# Minibinder variants against an Omp28-related outer membrane protein

The target is an Omp28-related outer membrane protein from an uncultured Alistipes species. Its site is largely helical, with contributions from loops and strands. The designs below are a ranked series of variants of an 89-residue helical minibinder.

Target sequence: MKKIFYILACTLFAGFAAGCSGSEENGTASKLTLNVDKTSITADGADKCVFTVKMEGEAVEDAAIWQIGTPDLKLGGYEFTTTTAGSYTFEARYNGETSERVTVHATEPEVPAGPEKYYRKVVVMKLTGTGCSFCPAADLQLVSLVERNPDRFVLMSMHGYNSDDPMNVDCAQTLYSRFGITAYPGAVVDLRTRPGYSGSSPYSFCTKEMKESLANYPATCGLRVDSKIADGKLDFTVGVTSNTGGNYRLGVFVMEDGIIYPQTVNGITQEDYKHDHTVRQMVSKTLDGDSLGKLEADKEVTRTFSVELNKDWNAENLYIVAFAQDAFGYINNVVECDANGTADYRLNESNE

Starting binder sequence: MKFPEYIAKGGPEAEKVLMLLGFAIWALDALIHIKEEGDEELLKKMQEKLLKQLEYYKNVNEEIYKEWKEAIASNDIEKFKKVYEEIMS

Predicted starting complex, target first:
């Protein structure tokens, strides 16, 4: 899996691998040794093991480390993480030498202690555009993700691929630059992850990142929204409360569903393409969010917004996305609210 | 079909084959997971949507297109996995 997606992500490098014939070295004692700092890790995408490679006792920093499988997969460096429990076997290859193999065991993460107060949703910000031929393939994957994981995701489509896209939004370029994205389609989960789809399908990548968010970044806050459209304006209030207190920053966006506009699909125009989850405006000042200051535990802080409706927006399909970023800038929780409606704080059932 | 040959050629034709390859890889990976999760209704919905979008790839390479269309349309997990492994090889 990763080998072919790696090729797709690095198409310019595909022809350069032709020099490696892949013959294995024989023999019982290899000049090349591979060691690992630990042979057991948690399968949470964050716990890692670190390899050391030596050639006749001398450290080597540019060897290739391969995960043995069907097919073999080259690691991007000397570290290994995974979200899938199992046993993983590795060898190093350097200057025609192959090391003995090392096995690392990944185990399922333990459930975090203590009940979570707030129902946790996960934000996927995806980079797209009407001229992006492969972006529809990623969109289909995310549809399946949402259907399989109902009520767990907030999708945010940020158009920025082509300059003549009528759905372009300036924050798309900020997201692109901030996370070092090098190609479309791309995605960032909870403003935490590197650009997505590397090494796996959008479905599998976002499933992995959802599990990481739920296991290792549980919600410490909740949000609510009261929103009304009147006299050509969208007026709304966002409330935020935290059971742990601390510093949070607020991200606020106007969204539109159901935009029918032509989309390029593999170089061919699909005239009736439906664009959902489209970011129309970032209402917060920057992608870093608006400061809420230091929240006291269980004490609500509110912010009020007024947005002039754009004539090109379909008011019946507008909604608000508001999310709270923790002190590290990672999205900790999110709320969606219809433009004429309310969304109350959402608690886990165990907390009533 | 031999992907090293297409990659070595480069240019617009190689890019088209790589796009069809990428589409199929993503499709089969998703279908494998959905099938293993036992969600037969989602599987059928996803297959239908994937087959509709795959029509935009039919003029890339006739033999590859037909083989992968049949794989995506299958309701057989072992066929999904076999084709997926052949593509990844």
């Amino acid at each position: 899996m990763k080998k072919i997606f790696y090729i797709l992500a690095c198409t310019l490098f595909a022809g350069f691998a032709a020099g490696c014939s892949g013959s294995e070295e024989n023999g019982t004692a290899s000049k090349l040794t591979l060691n690992v700092d630990k042979t057991s890790i948690t399968a949470d995408g964050a716990d890692k093991c670190v390899f050391t490679v030596k050639m006749e006792g001398e450290a080597v920093e540019d060897a290739a480390i391969w995960q043995i499988g069907t097919p073999d997969l080259k690691l991007g460096g000397y570290e290994f993480t995974t979200t899938t429990a199992g046993s993983y076997t590795f060898e190093a290859r350097y200057n025609g030498e192959t090391s003995e193999r090392v096995t690392v065991h990944a185990t399922e993460p333990e459930v975090p202690a203590g009940p979570e107060k707030y129902y946790r949703k996960v934000v996927v910000m995806k980079l797209t555009g009407t001229g992006c031929s492969f972006c529809p393939a990623a969109d289909l994957q995310l549809v399946s993700l949402v259907e399989r994981n109902p009520d767990r995701f907030v999708l945010m489509s940020m158009h920025g691929y082509n300059s003549d896209d009528p759905m372009n939004v300036d924050c798309a370029q900020t997201l692109y630059s901030r996370f070092g994205i090098t190609a479309y389609p791309g995605a960032v989960v909870d403003l935490r992850t590197r650009p997505g789809y590397s090494g796996s399908s959008p479905y599998s990548f976002c499933t992995k990142e959802m599990k990481e968010s739920l296991a290792n970044y549980p919600a410490t806050c909740g949000l609510r929204v009261d929103s009304k459209i009147a006299d050509g304006k969208l007026d709304f209030t966002v409330g935020v409360t935290s059971n742990t207190g601390g510093n949070y920053r607020l991200g606020v966006f106007v969204m539109e569903d159901g935009i029918i506009y032509p989309q390029t699909v593999n170089g061919i125009t699909q005239e009736d393409y439906k664009h959902d989850h489209t970011v129309r405006q970032m209402v917060s000042k920057t992608l870093d969010g608006d400061s809420l200051g230091k929240l006291e535990a269980d004490k609500e802080v509110t912010r009020t917004f007024s947005v002039e409706l754009n004539k090109d927006w379909n008011a019946e399909n507008l909604y608000i996305v508001a999310f709270a970023q923790d002190a590290f800038g990672y999205i900790n929780n999110v709320v969606e609210c219809d433009a004429n409606g309310t969304a109350d704080y959402r608690l886990n059932e165990s907390n009533e | 079909m031999k992907f090293p040959e297409y990659i070595a050629k480069g240019g617009p034709e190689a890019e088209k084959v790589l796009m069809l390859l990428g589409f199929a890889i993503w499709a089969l990976d998703a279908l494998i997971h959905i099938k293993e999760e036992g969600d037969e209704e989602l599987l059928k919905k996803m297959q239908e949507k994937l087959l509709k979008q795959l029509e935009y790839y039919k003029n890339v390479n006739e033999e590859i297109y037909k083989e992968w269309k049949e794989a995506i349309a299958s309701n057989d997990i072992e066929k999904f996995k076999k084709v997926y492994e052949e593509i990844m090889s």

All structures and binding outcomes here are computed, not measured. Each design is made from, and compared with, the current lead, meaning the best design so far. Replacements always refer to the binder.

## 1. M19S + E37Q + Q53R + Y84L

With M19S + E37Q + Q53R + Y84L, the binder is predicted to bind far less avidly. In the starting binder, Met19 rests against target Phe134, Glu37 forms a salt bridge with target Arg148, and Gln53 hydrogen-bonds to the backbone of target Pro136 and Ala137. Binder Tyr84 has no steady contact. The variant cannot be placed reliably. Losing the charge at 37 or crowding position 53 could hurt, but neither effect is isolated.

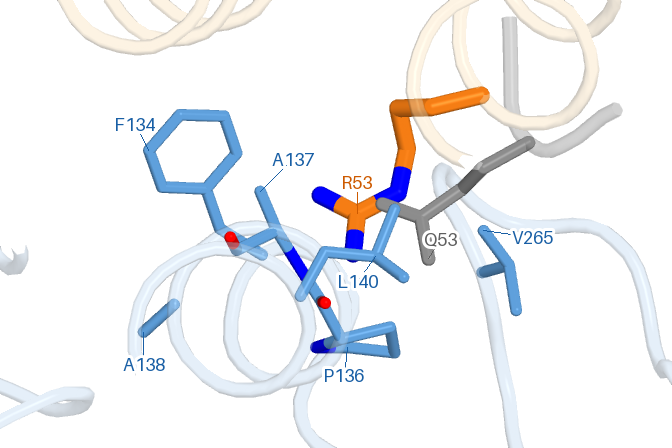
Q53R laid onto the earlier pose near target Pro136, Ala137, Leu140 and Val265, with the old side chain gray, the new one orange and target residues blue. Only one of the repeated predictions is pictured each time, with dashes for its possible hydrogen bonds; the text counts only contacts that most of the models share.

## 2. I7F + I25A + Y56F + M88V

Predicted binding deteriorates sharply with I7F + I25A + Y56F + M88V, and no dependable pose emerges. Of these binder residues, only Tyr56 steadily engages the target beforehand, lying against its Val265, Ile268 and Gln270. Phenylalanine keeps the ring but drops the hydroxyl. That loss may matter, or the other replacements may disturb the binder's fold.

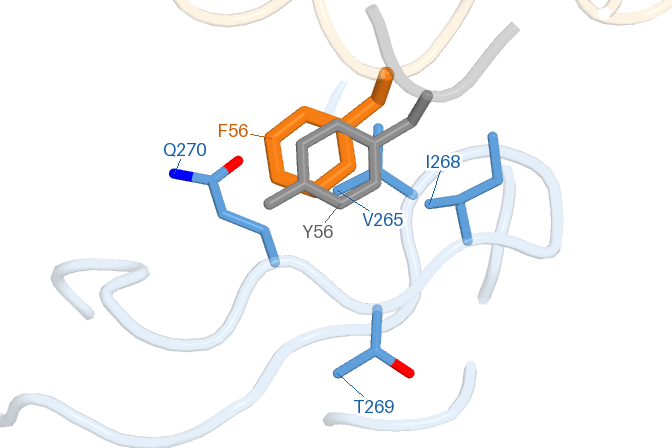
Y56F beside target Val265, Ile268, Thr269 and Gln270.

## 3. D29A

When D29A is applied, modelled contact with the target weakens greatly. Asp29, on binder helix 2, hydrogen-bonds to target Ser201 and Ser204. Alanine's methyl group cannot accept these bonds, which probably explains why the variant finds no convincing placement.

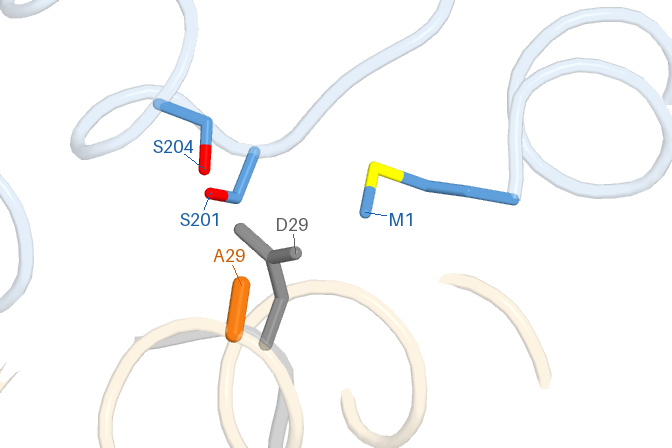
D29A laid onto the earlier pose, near target Ser201 and Ser204.

## 4. M46E

With M46E, the binder is expected to bind much less avidly. Met46, on binder helix 3, lies against target Leu140 and Ser144. The new pose is uncertain, but a carboxylate is plausibly costly to bury beside a leucine, and nearby target Glu147 may repel it.

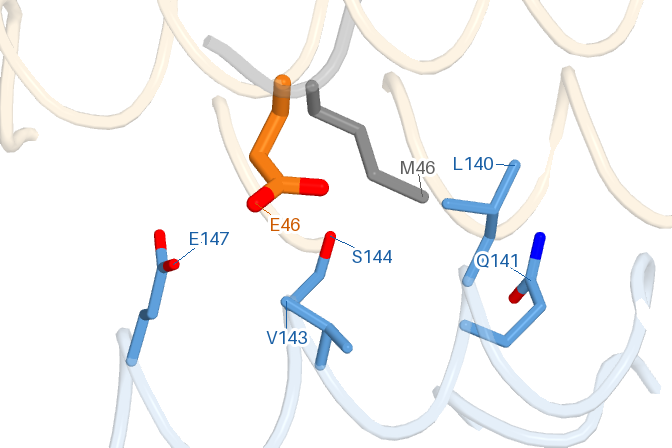
M46E laid onto the earlier pose, near target Leu140, Ser144 and Glu147.

## 5. I7S + H33F + L42K + L50Y

Modelled binding falls far below that of the current lead with I7S + H33F + L42K + L50Y. Beforehand, binder His33 meets target Tyr203, Leu42 meets target Glu147 and Arg148, and Leu50 grazes target Leu140, while Ile7 has no steady partner. Lysine could repel that arginine, but with combined replacements and no reliable pose, the cause stays open.

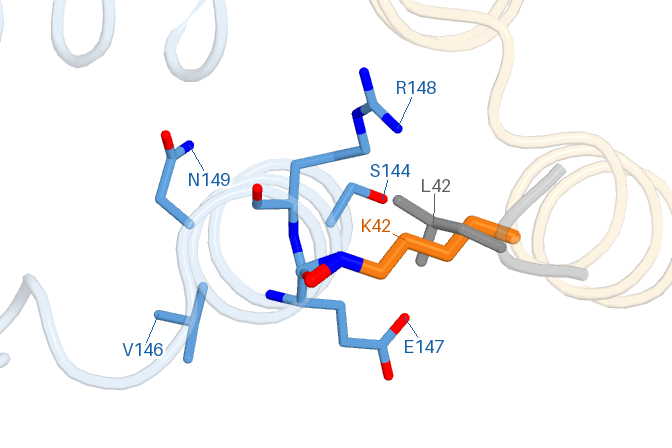
L42K beside target Ser144, Glu147 and Arg148.

## 6. L42F

When L42F is applied, contact with the target is predicted to strengthen greatly. Where leucine meets target Glu147 and Arg148, phenylalanine meets target Ser144, Arg148 and Tyr203. The broad ring seems to span the gap between two target helices, and an aromatic face suits both arginine and tyrosine neighbours.

The pose shifts too. Binder Asp29, His33 and Asp39 gain packing against target Ser200, Ser204 and Arg148 respectively, while binder Glu37 loses its packing against that arginine. This design becomes the current lead.

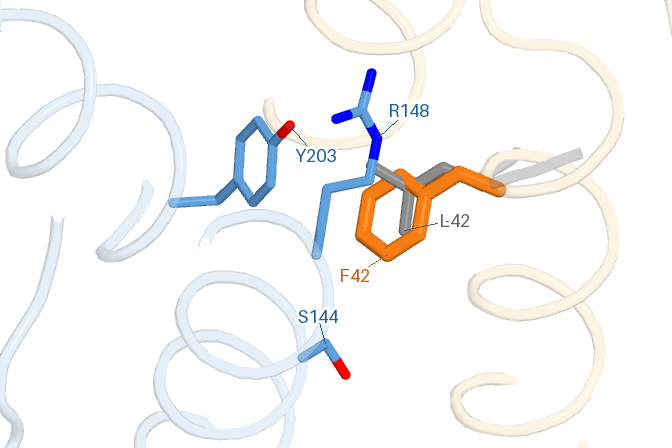
L42F with target Ser144, Arg148 and Tyr203, the old binder laid onto the new pose.

## 7. F3M + P4S + F23Y + A27S

With F3M + P4S + F23Y + A27S, the binder is predicted to bind more avidly. Binder Met3 now brushes target Leu12, and Ser4, like the proline, has no steady contact. Binder Tyr23 still meets target Ala137, and Ser27 still only grazes target Gln141. Elsewhere, binder His33 gains contact with target Tyr203, and Met46 loses target Leu140. These small changes do not clearly explain the gain or single out a replacement. All four carry forward in the current lead.

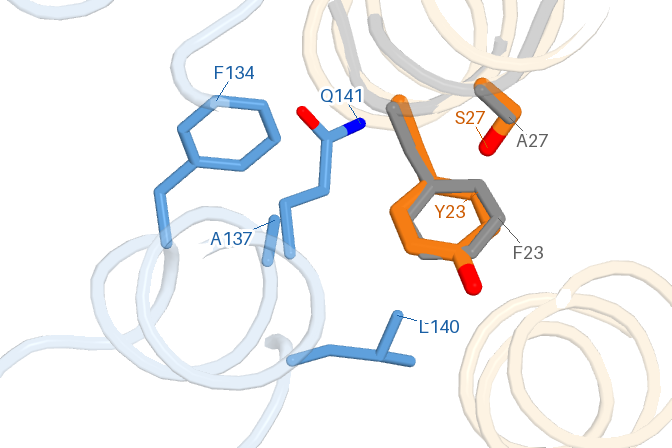
F23Y + A27S near target Phe134, Ala137, Leu140 and Gln141.

## 8. E37G

Predicted binding deteriorates severely with E37G. Binder Glu37 pairs with target Arg148 and hydrogen-bonds to target Tyr203, both also neighbours of binder Phe42. Glycine offers neither interaction and may loosen helix 2, likely reasons why the variant has no well-defined placement.

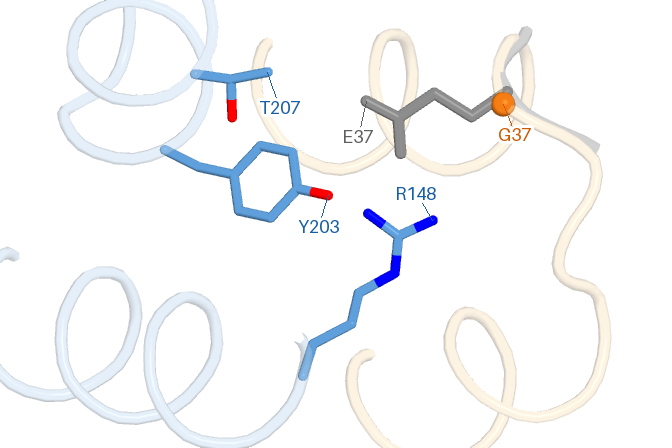
E37G laid onto the earlier pose, near target Arg148, Tyr203 and Thr207.

## 9. L18V

When L18V is applied, binding is expected to persist about unchanged. In the current lead, binder Leu18 touches target Phe5, whereas the shorter valine has no steady partner. That contact appears dispensable, and the replacement is not kept.

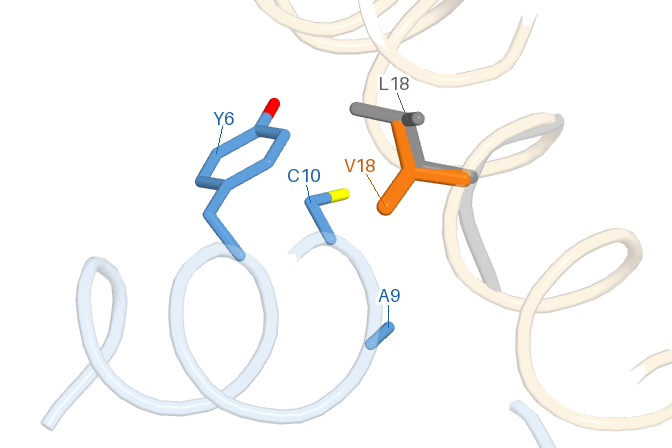
L18V near target Tyr6, Ala9 and Cys10, the old binder laid onto the new pose.

## 10. E15L + K49Q + Y56V + V60L

With E15L + K49Q + Y56V + V60L, the binder is predicted to bind far less avidly. Binder Gln49 stays against target Leu140 but lacks lysine's salt bridge to target Glu147 and hydrogen bond to target Ser144. Binder Val56 retains target Val265 and a backbone hydrogen bond to target Asn266, but no longer reaches target Ile268 or Gln270.

Binder Leu15 gives up faint contacts with the target's N-terminus, Leu60 settles against target Asn266, and the pose shifts. The losses at 49 and 56 are the likeliest causes, though neither is tested alone.

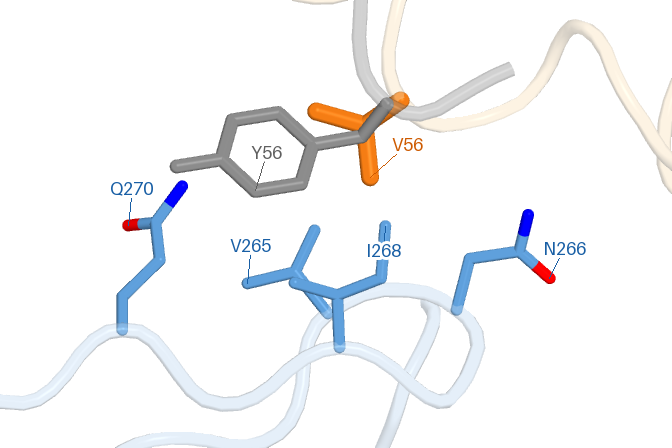
Y56V beside target Val265, Asn266, Ile268 and Gln270.

## 11. F42Q

Computed binding declines from the current lead with F42Q. Glutamine still lies against target Arg148 and hydrogen-bonds to the backbone of target Ser144, but misses target Tyr203. Leucine misses it too, which suggests that the ring's reach is what favors phenylalanine. Binder Lys49 also loses its hydrogen bond to target Ser144.

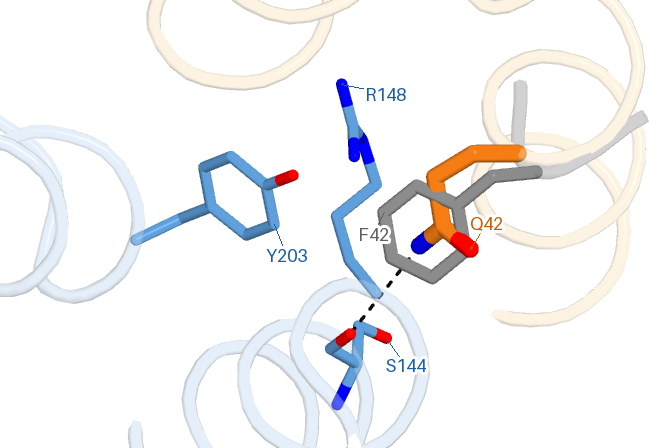
F42Q beside target Ser144, Arg148 and Tyr203.

## 12. I7V

When I7V is applied, predicted binding stays much as it is. Neither side chain makes steady target contact from this helix 1 position, so trimming a methyl group seems to matter little. The current lead keeps Ile7.

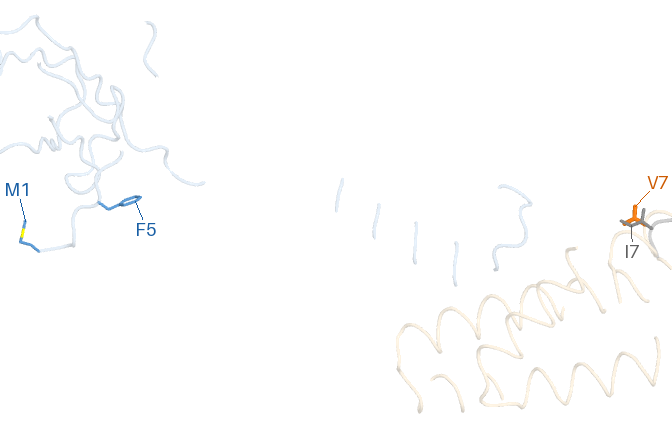
I7V near target Met1 and Phe5.

## 13. D39Q

With D39Q, the binder is expected to bind much less avidly. Asp39, in a binder loop, forms a salt bridge with target Arg148. Neutral glutamine still touches the arginine, so charge appears to count for more than proximity. The pose also shifts, separating binder His33 from target Tyr203 and breaking the hydrogen bond from binder Lys49 to target Ser144.

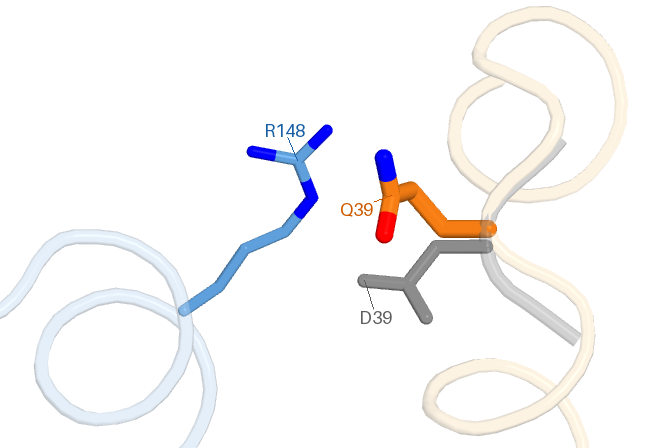
D39Q beside target Arg148.

## 14. A30I

Predicted binding deteriorates with A30I. Binder Ala30 sits against target Tyr203, and isoleucine additionally reaches target Gln141. However, the pose moves: binder Trp26 loses its hydrogen bond to the backbone of target Ser200, and binder Asp29 and His33 lose packing against target Ser200 and Ser204 respectively. The branched side chain probably wedges helix 2 away from its seat.

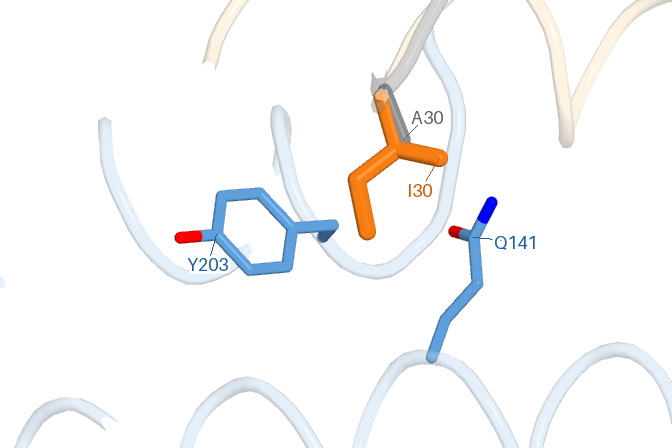
A30I with target Gln141 and Tyr203, the old binder laid onto the new pose.

## 15. I7S + A30N + L50Q + Q53F

When I7S + A30N + L50Q + Q53F is applied, contact with the target is predicted to weaken greatly. In a shifted pose, binder Asn30 trades target Tyr203 for Gln141, and binder Gln50 only skims target Leu140, where leucine fits closely. Binder Phe53 keeps glutamine's neighbours but cannot reproduce its hydrogen bonds to the backbone of target Pro136 and Ala137. Binder position 7 still has no steady contact. Crowding, poorer nonpolar packing and lost hydrogen bonds could all contribute.

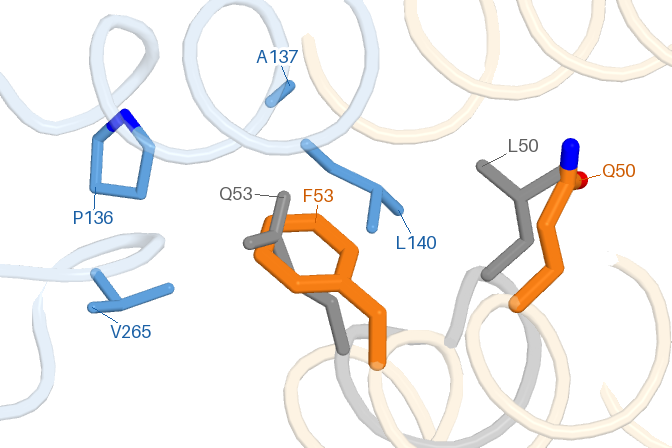
L50Q + Q53F near target Pro136, Ala137, Leu140 and Val265.

## 16. W68I

With W68I, the binder is predicted to bind more avidly. Neither tryptophan nor isoleucine makes steady target contact from this position on helix 4, so direct contacts do not explain the gain. Altered packing within the binder is one possibility. The replacement is kept.

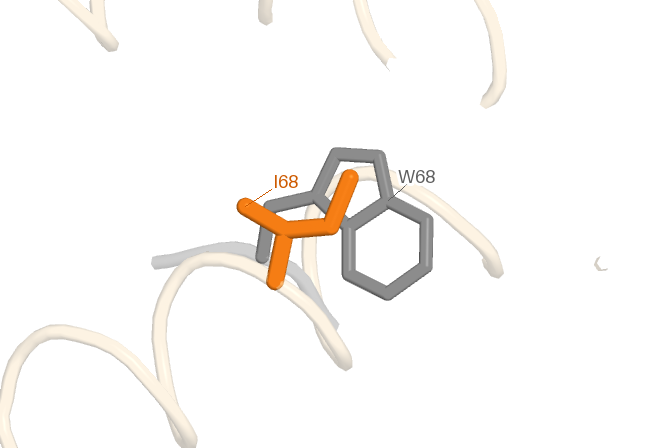
W68I, with no target residue close enough to be drawn.

## The best design and what the target favors

Design 16 ranks highest, with predicted binding far better than the start's and a confidently modelled interface. It carries F3M + P4S + F23Y + A27S + L42F + W68I.

Final binder sequence: MKMSEYIAKGGPEAEKVLMLLGYAIWSLDALIHIKEEGDEEFLKKMQEKLLKQLEYYKNVNEEIYKEIKEAIASNDIEKFKKVYEEIMS

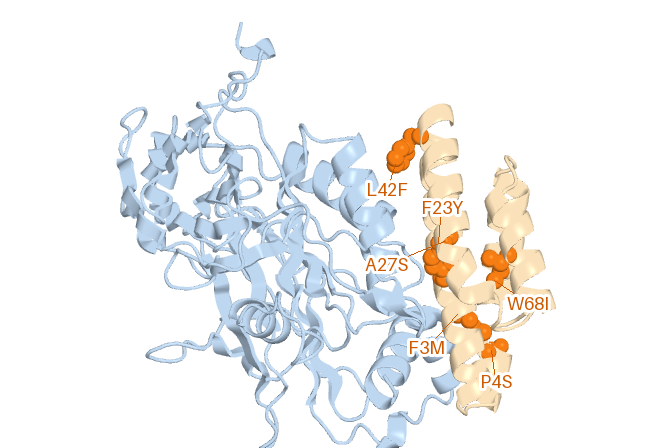
The whole final complex, with the target pale blue, the binder pale orange and side chains that differ from the start as orange spheres.

The predictions favor an interface carried by binder helices 2 and 3 and the loop between them. Single replacements give the clearest guidance. Around target Arg148 and Tyr203, they favor an aromatic ring at binder position 42, acids at 37 and 39, and a small residue at 30. They also favor a hydrogen-bond acceptor at 29, facing target Ser201 and Ser204, and methionine over an acid at 46.

Contacts and combined replacements more tentatively support binder Lys49 opposite target Glu147, nonpolar Leu50 against target Leu140, Gln53 bonding to the target backbone, and Tyr56 across the target strands. Binder Trp26 makes extensive contacts but is never varied, while binder positions 7 and 18 tolerate valine.

The changes to avoid are removing the acids at 29, 37 or 39, placing negative charge at 46, enlarging 30, and giving up the ring at 42.